Engineer: What surface does this antibody Fv cover on its target, the Bacillus PqqD family protein?

Target: MTKYIRNPFVNSRVINNKFYISNHKQGYELNEVSKEIWVLLKNPTSINDITHYIIEEFDGDKDEISKDIEDFIIQLHSKELVDKV

Starting Fv: VH: QVQLQQSGPGLVKPSQTLSLTCGISGDSLSSSSFRWNWLRQSPSRGLEWLGRTGGGSFGENDYAVSMKSRITINPDTSRNQFSLQLNSVTPEDTAVYYCARRGRIPNSPFRPAFDVWGRGTLVTVSS VL: QSVLTQPPSASGTPGQRVTISCSGSSSNIDVANVNWYQQVPGKPPKLLIYYNNERHSGVSDRFSGSKSGTSASLAISGLQSEDEADYYCEAYDLSLPGRVFGGGTKLTVL

Predicted starting complex, target first:
């Protein structure tokens, strides 16, 4: 089962009550749900485990949440913000 | 304003099925903002989450892994209530059983907690 | 044996500050949010703190919550006799998976 973890060189900051992550090239604003996913990725975590957590901790449609999480993780990986383990 | 009324027998014989009901007043079982849960509390194991109903039209019931083989939670939208059935009980299932609402706190849209609880029902499993 | 560990008892005198700890792991408190409940004997639990440090409606500002790493803490300032109760922490655990509670802390006001 594929797991993902934060890239250790990505930094995070709170600026004007907004949460950002950045690498040496760019910064990215995360919304409240994306921030929670980022916290989970402190440890190697599968998309299935992320999805189950978000469904249990947040309101929303299971199928939409699952697709949104998969898309988000793929984007983070393509930008080298997270690594496959 | 939201209240949970529990009912069901307080004594169950070993190997039988424990059956409890939780009625909801001041809110709707079918609300997409809340999930409806069963928990129990005993001196030996403390508070335990047993399971919850699915969220409105969007999800399946979810049960604690330790309970999956024996537990059923049934929503009844026509009566605005939900039930717990726990099969094949033993004396170790003796506990105070609670129903509880979990969901969005008004001032915090993505931060659910168990904010409304029933009064509890002591269920004793004994011969 | 609870997944989240709390001291079984705590005590203080009126007016003092008391803290109650909740120790977890990398599969729960380190990454998930912590809620706290108060239980007066003979009554169901009552929500005090959710999302680590947010007070529920009607809860006195004498109650506060925090977390750091794999541990969370409930603090009660200006201790009063009515604070005598059992206190429970709660969080999601990714490894079970499922919701877990601490074993509870009985607070005595001396």
């Amino acid at each position: 089962m594929t797991k993902y973890i934060r890239n250790p060189f990505v930094n995070s900051r709170v600026i004007n009550n907004k949460f950002y992550i950045s690498n040496h090239k760019q910064g990215y604003e995360l919304n409240e749900v994306s921030k929670e996913i980022w916290v989970l990725l402190k440890n190697p975590t599968s998309i299935n485990d992320i999805t189950h957590y978000i469904i249990e901790e947040f309101d929303g449609d299971k199928d939409e949440i699952s697709k949104d999480i998969e898309d988000f993780i793929i984007q983070l990986h393509s930008k080298e913000l997270v690594d496959k383990v | 304003q939201v209240q949970l009324q529990q009912s069901g027998p307080g004594l169950v014989k070993p190997s039988q099925t424990l059956s409890l009901t939780c009625g909801i007043s001041g809110d709707s079982l079918s609300s997409s903002s809340f999930r409806w849960n069963w928990l129990r509390q005993s001196p030996s194991r403390g508070l335990e989450w047993l399971g919850r109903t699915g969220g409105g039209s969007f999800g399946e019931n979810d049960y604690a892994v330790s309970m999956k083989s024996r537990i059923t939670i049934n929503p009844d939208t026509s009566r605005n209530q939900f039930s717990l059935q726990l099969n094949s009980v033993t004396p170790e299932d003796t506990a105070v059983y609670y129903c509880a609402r979990r969901g969005r706190i008004p001032n915090s849209p993505f931060r659910p907690a168990f904010d409304v609880w029933g009064r509890g029902t002591l269920v004793t499993v004994s011969s | 044996q609870s997944v989240l560990t709390q001291p079984p008892s705590a005590s203080g005198t009126p007016g003092q500050r008391v803290t109650i700890s909740c120790s977890g792991s990398s599969s729960n408190i380190d990454v998930a949010n912590v809620n706290w409940y108060q239980q007066v004997p003979g009554k169901p639990p009552k929500l005090l703190i959710y999302y680590n440090n947010e007070r529920h409606s009607g809860v006195s500002d004498r109650f506060s919550g925090s977390k750091s790493g794999t541990s969370a803490s409930l603090a009660i300032s200006g201790l009063q006799s009515e604070d005598e109760a059992d206190y429970y922490c709660e969080a999601y655990d990714l490894s079970l998976p499922g919701r877990v509670f601490g074993g509870g802390t009985k607070l005595t006001v001396l």

Analyst: A mostly helical patch, with many acidic side chains and some hydrophobic ones. All structures and outcomes here are predictions, untested by experiment. HC and LC mark the antibody's heavy and light chains, each numbered sequentially; untagged residues are the target's.

Engineer: What does HC F110W/LC Y92Q/LC L94F do?

Analyst: HC Phe110 rests on Phe58, LC Tyr92 on His52, Tyr53 and Glu56, and LC Leu94 on Leu40. The mutant comes out far behind the starting design, our template, in the prediction. It has no reliable pose, so contacts cannot explain why.

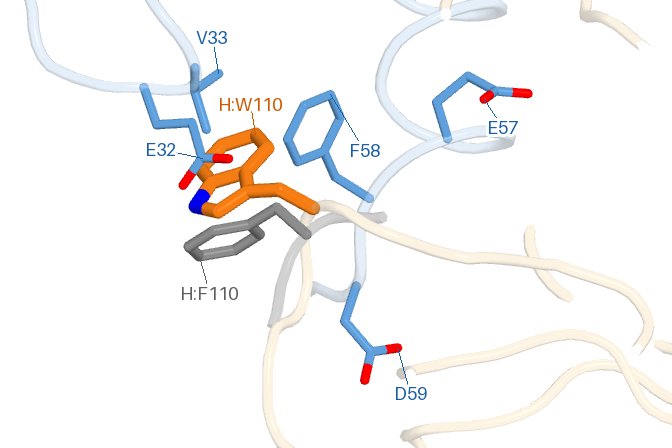
HC F110W near Glu32 and Phe58, with the old side chain gray, the new orange and target residues blue. Throughout, dashed lines are the polar contacts of just the one model drawn; the description keeps to bonds found in a majority of the models.

Engineer: And HC R52N/HC F58V/LC S26A?

Analyst: HC Arg52 salt-bridges Glu56, HC Phe58 touches Asp61, and the LC Ser26 backbone hydrogen-bonds to Asn43. These swaps are expected to hurt. The backbone bond survives, but both shorter HC side chains lose their partners, the likely cost.

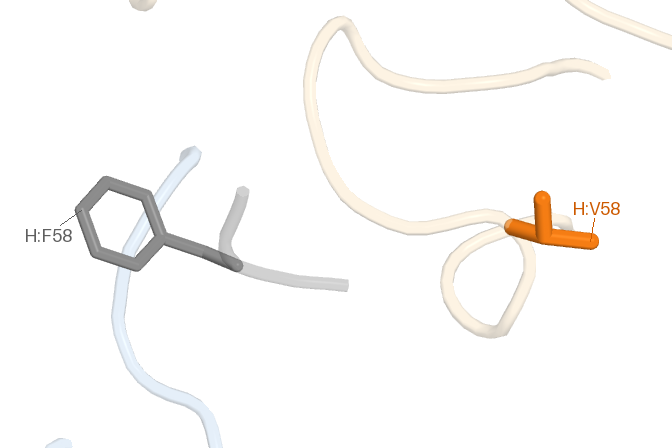
HC F58V, with no target residue nearby.

Engineer: What about HC R52M/LC S26Y/LC A32Q?

Analyst: The first two positions hold Glu56 and Asn43, while LC Ala32 sits against Tyr53. The prediction puts this far behind. Its placement is uncertain; lost charge or added bulk could be responsible.

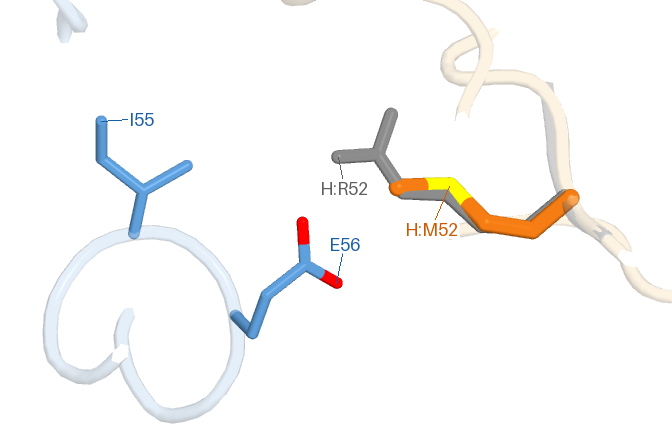
HC R52M beside Ile55 and Glu56.

Engineer: HC S33R/HC R35I/LC R99Y?

Analyst: HC Ser33 grazes Asp59, HC Arg35 bonds to the Ile55 backbone, and LC Arg99 bridges Glu56 and Glu57. This is expected to hurt badly. No dependable pose emerges, perhaps because two arginines suited to this acidic stretch are gone.

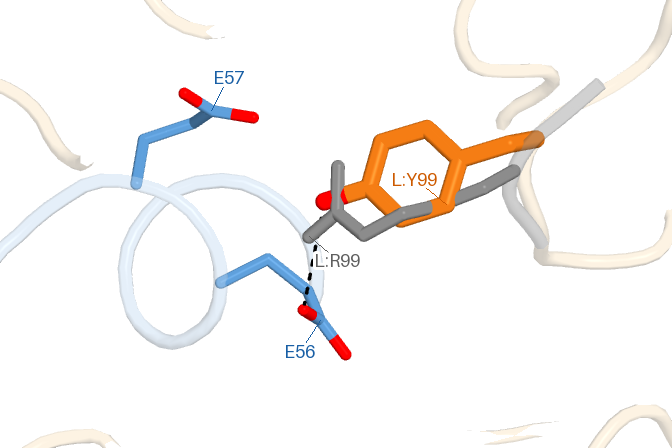
LC R99Y with Glu56 and Glu57.

Engineer: How does LC D30R/N33T/Y92K fare?

Analyst: LC Asp30 pairs with Lys42, LC Asn33 brushes Glu36 and Tyr53, and LC Tyr92 hydrogen-bonds to His52 besides packing. It falls far behind in the prediction. The pose is unresolved, though arginine facing Lys42 would plausibly be repelled.

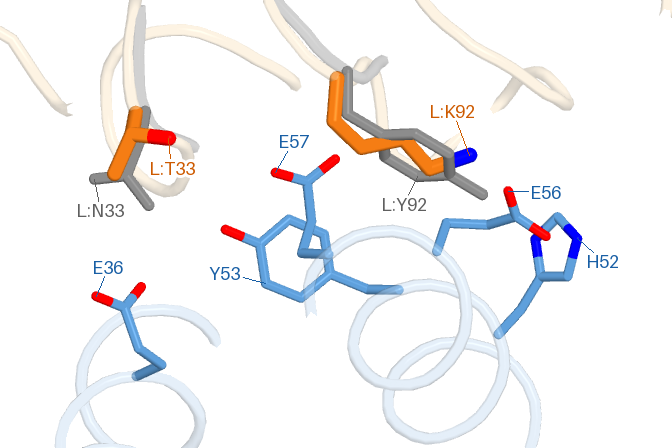
LC Y92K/N33T near Glu36, His52 and Tyr53.

Engineer: And HC S31D/HC F110R/LC P97H?

Analyst: HC Ser31 has no stable contact, HC Phe110 in CDR-H3 meets Phe58, and LC Pro97 in CDR-L3 meets His52. The mutant comes out ahead in the prediction and becomes the template. HC Arg110 still packs against Phe58 and adds salt bridges to Glu32 and Glu36, while LC His97 hydrogen-bonds to Asp49. Nearby, HC Pro109 and HC Arg111 gain backbone bonds to Asp59 and Glu57. Arginine's long stem and charged tip probably suit a ring flanked by acids, but no swap is isolated.

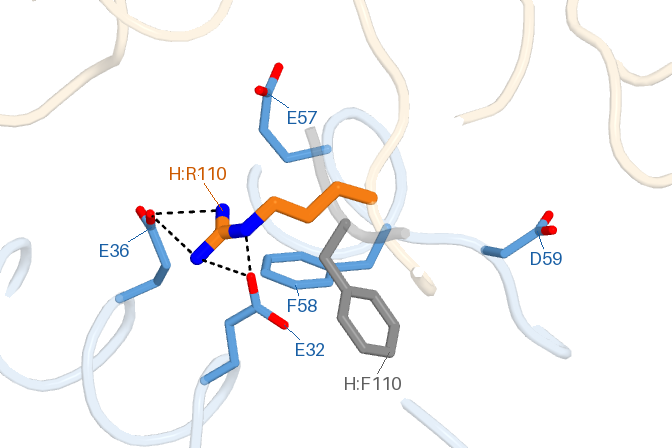
HC F110R among Glu32, Glu36 and Phe58.

Engineer: What of HC R102Y/LC Y92I/LC L94I?

Analyst: HC Arg102 holds Glu57 and the Glu56 backbone; the LC pair covers His52, Tyr53, Glu56 and Leu40. The combination is expected to hurt. HC Tyr102 offers Glu57 a hydrogen bond instead of a salt bridge, and LC Ile92 loses His52, perhaps outweighing LC Ile94's added Tyr53 contact.

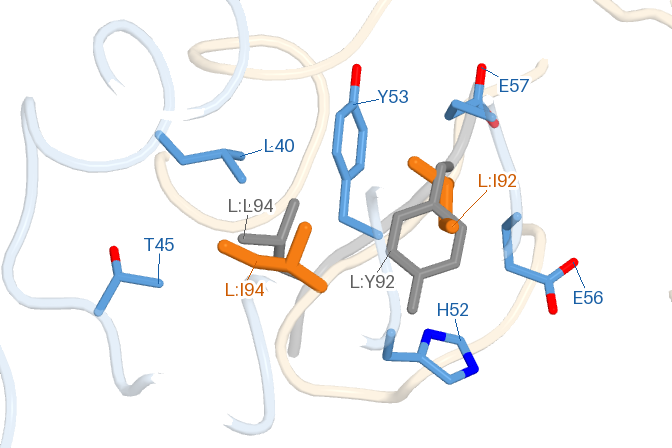
LC Y92I/L94I with Leu40, His52 and Tyr53.

Engineer: HC R104I/LC D30E/LC Y51H?

Analyst: HC Arg104 pairs with Asp59 and LC Asp30 with Lys42; LC Tyr51 has no steady partner in this template. The prediction leaves the mutant far behind. Glutamate preserves the charge, but without a trustworthy pose the cause stays open.

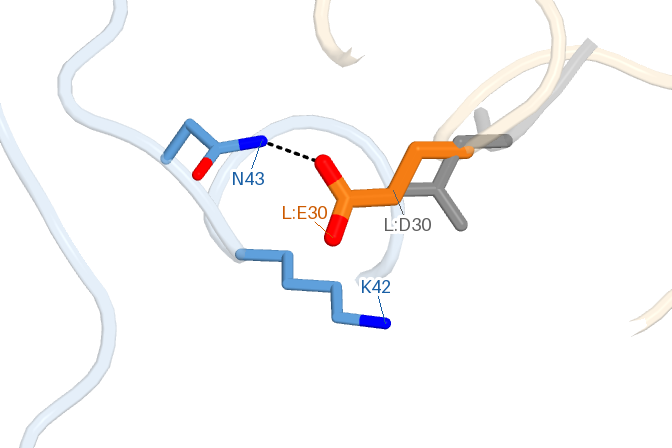
LC D30E beside Lys42 and Asn43.

Engineer: How about HC R104Y/HC S108R/LC S26T?

Analyst: HC Arg104 bridges Asp59, while the serines skim Glu32 and Asn43, respectively. This comes out behind in the prediction. The tyrosine only grazes the target, the new arginine finds no partner, and HC Arg110 loses its Glu32 bridge, suggesting a loosened CDR-H3.

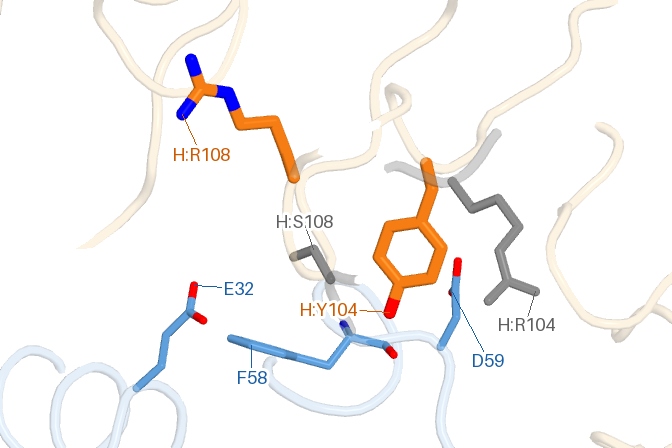
HC R104Y/S108R near Glu32, Phe58 and Asp59.

Engineer: And HC R102K/HC R110K/LC L94Q?

Analyst: HC Arg102 engages Glu56 and Glu57, HC Arg110 spans Glu32, Glu36 and Phe58, and LC Leu94 touches Leu40. The swaps are expected to hurt greatly. HC Lys102 bridges Glu56 and LC Gln94 adds bonds to Asn43 and Thr45, but HC Lys110 disengages. Keeping a charge apparently need not keep its contacts.

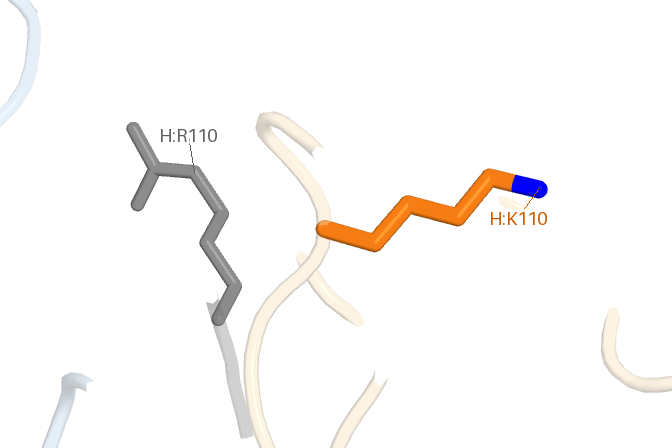
HC R110K, with no target residue close enough to show.

Engineer: What does HC R110L/HC D115T/LC H97P do?

Analyst: HC Arg110 has those same partners, HC Asp115 has none, and LC His97 bonds to Asp49. The mutant trails in the prediction. Proline returns to His52 and neither HC replacement holds the target, so lost polar contacts may explain it.

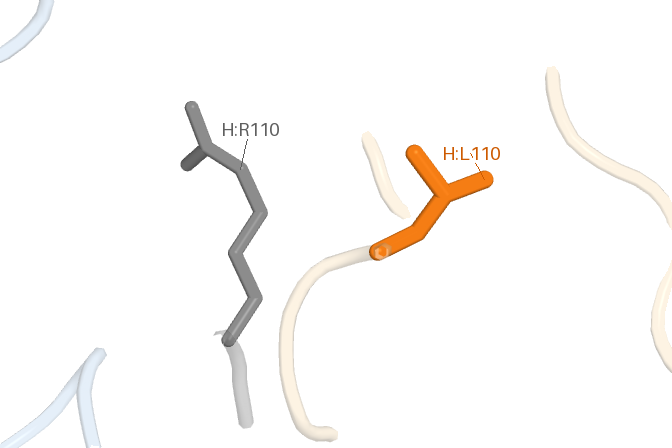
HC R110L, with no target residue in range.

Engineer: LC A32V?

Analyst: LC Ala32, in CDR-L1, lies against Tyr53. This swap is expected to help, and it joins the template. Valine keeps Tyr53, while LC Val31 gains packing with Lys42, LC Leu94 with Tyr53, and LC His97 with His52, which LC Tyr92 releases. Two extra methyl groups probably give a snugger fit around the target's ring.

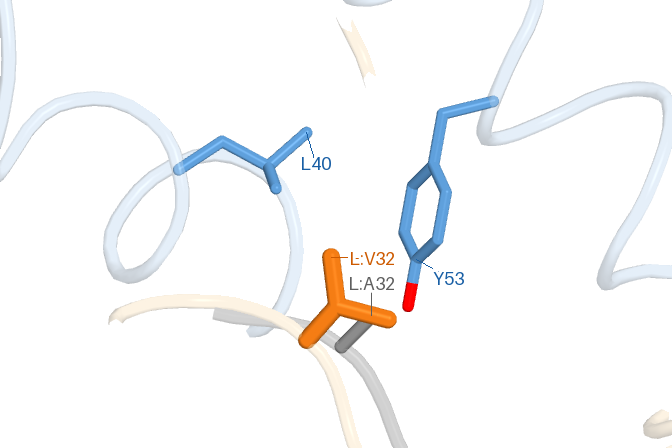
LC A32V with Leu40 and Tyr53.

Engineer: What about HC R102K/HC P109D/LC Y92N?

Analyst: HC Arg102 bridges Glu57, HC Pro109 contacts Phe58 and the Asp59 backbone, and LC Tyr92 covers Tyr53 and Glu56. In the prediction this lands far behind. The pose shifts: lysine keeps Glu57, asparagine contacts Tyr53 and Glu57, and aspartate holds nothing. Losing the ring or adding acid near acids could each contribute.

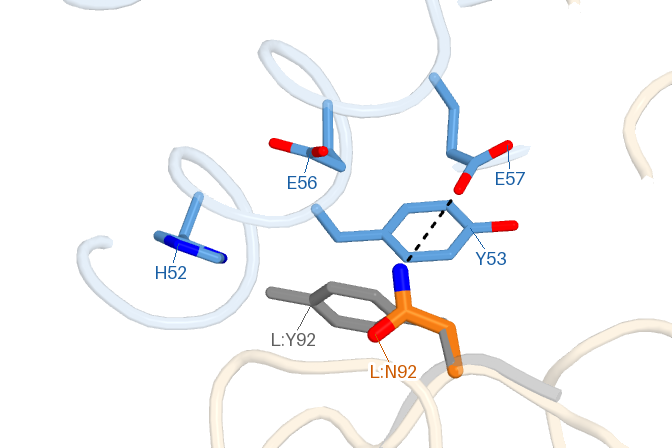
LC Y92N near Tyr53, Glu56 and Glu57.

Engineer: And HC F58S/P109R/R110K?

Analyst: HC Phe58 now lacks a partner, HC Pro109 meets Phe58 and Asp59, and HC Arg110 meets Glu32, Glu36 and Phe58. The prediction is about level, so the template stays. None of the new residues makes steady contact, which leaves the result unexplained and suggests HC Arg110 is not indispensable.

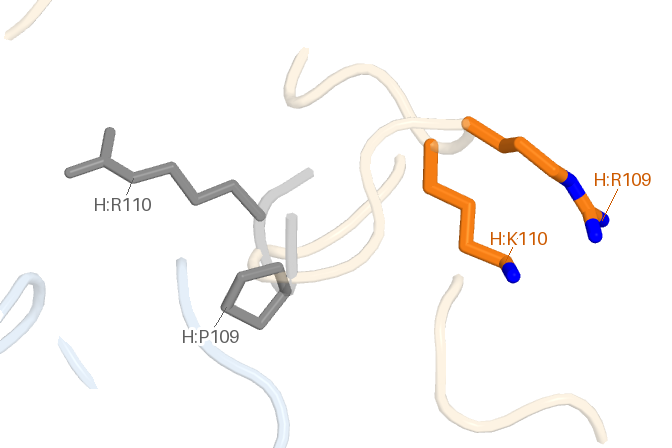
HC R110K/P109R, with no target residue nearby.

Engineer: HC R110L/LC D30T/LC Y51K?

Analyst: HC Arg110 bridges Glu36, LC Asp30 holds Lys42 and Asn43, and LC Tyr51 is unengaged. This set is expected to hurt severely. Leucine and lysine find no partners; threonine keeps only Asn43. Losing the charge pair with Lys42 plausibly contributes.

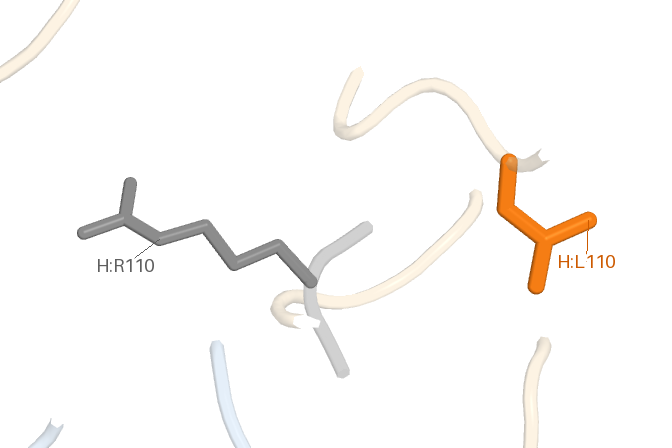
HC R110L, without any target residue close by.

Engineer: What about HC P109R alone?

Analyst: The proline touches Phe58 and bonds to Asp59, backbone to backbone. The mutant comes out roughly even in the prediction and is not kept. Arginine drops both contacts while HC Arg104 gains packing against Asp59, so the proline seems dispensable.

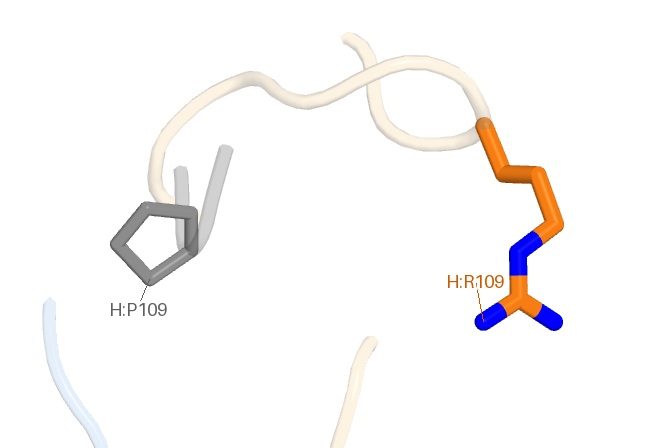
HC P109R, with no target residue near enough to draw.

Engineer: And HC S33K/HC R104N/LC Y92N?

Analyst: Both HC residues brush Asp59, and LC Tyr92 lies on Tyr53 and Glu56. The prediction places this far behind. HC Lys33 still only grazes Asp59, HC Asn104 disengages, and LC Asn92 keeps just Tyr53. Reduced packing, plus contacts lost by HC Pro109 and HC Arg110, may account for it.

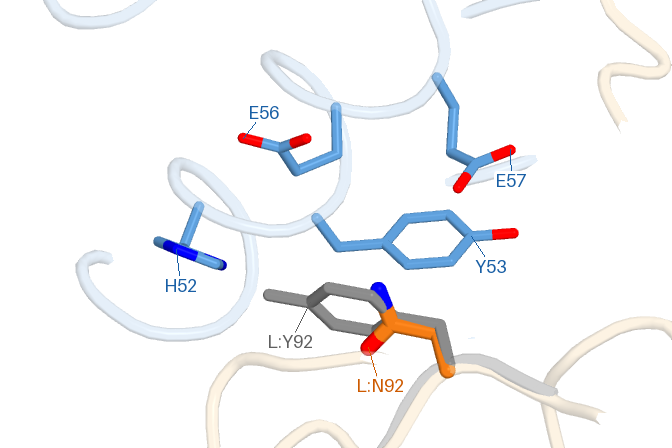
LC Y92N beside His52, Tyr53 and Glu56.

Engineer: How does HC R102Q/I105V/P109R fare?

Analyst: HC Arg102 bridges Glu57, HC Ile105 has no steady contact, and HC Pro109 meets Phe58 and Asp59. It comes out ahead in the prediction and becomes the template. HC Gln102 hydrogen-bonds to Glu56, the other two hold nothing, and HC Arg35 gains bonds to the Ile55 and Glu56 backbones. Since HC P109R alone is neutral, perhaps the smaller, uncharged glutamine lets HC Arg35 settle in, though its effect is not isolated.

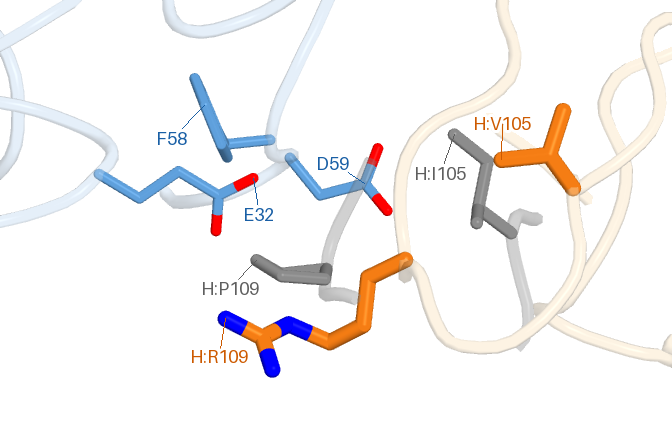
HC P109R/I105V with Glu32, Phe58 and Asp59.

Engineer: Which design is best overall?

Analyst: That one, far ahead of the start in the prediction, with a confidently modelled interface. It carries HC S31D/R102Q/I105V/P109R/F110R and LC A32V/P97H.

Its sequence: VH: QVQLQQSGPGLVKPSQTLSLTCGISGDSLSDSSFRWNWLRQSPSRGLEWLGRTGGGSFGENDYAVSMKSRITINPDTSRNQFSLQLNSVTPEDTAVYYCARQGRVPNSRRRPAFDVWGRGTLVTVSS VL: QSVLTQPPSASGTPGQRVTISCSGSSSNIDVVNVNWYQQVPGKPPKLLIYYNNERHSGVSDRFSGSKSGTSASLAISGLQSEDEADYYCEAYDLSLHGRVFGGGTKLTVL

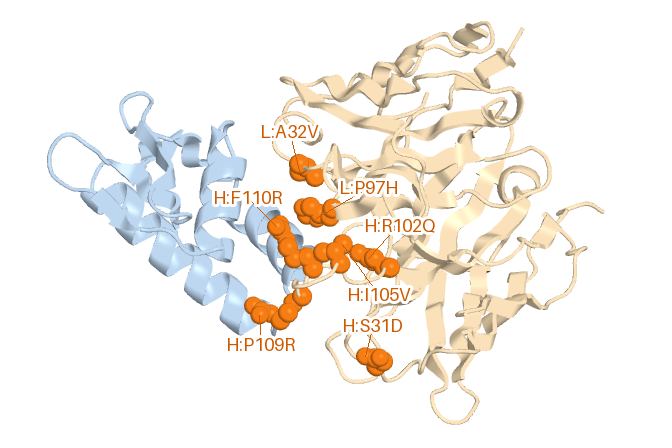
The final complex, target pale blue and binder pale orange, with side chains that differ from the start as orange spheres.

Engineer: So what does this target want from a binder?

Analyst: The predictions favor well-placed arginines over its acids: HC Arg35, HC Arg52 and LC Arg99 around Glu56, HC Arg110 between Glu32, Glu36 and Glu57, and HC Arg111 at Asp59. Hydrogen-bonding side chains complement them, HC Gln102 at Glu56 and LC His97 at Asp49, while the basic Lys42 takes LC Asp30.

Over Val39, Leu40 and Tyr53, they favor hydrophobic packing from LC Val31, LC Val32, LC Leu94 and the ring of LC Tyr92. Only LC A32V is shown to help on its own in the prediction.

They argue against replacing LC Tyr92, LC Asp30, LC Leu94, HC Arg52 or HC Arg104, since every mutant doing so falls behind, though always alongside other swaps. Nor do they reward positive charge that finds no partner, as HC P109R alone illustrates.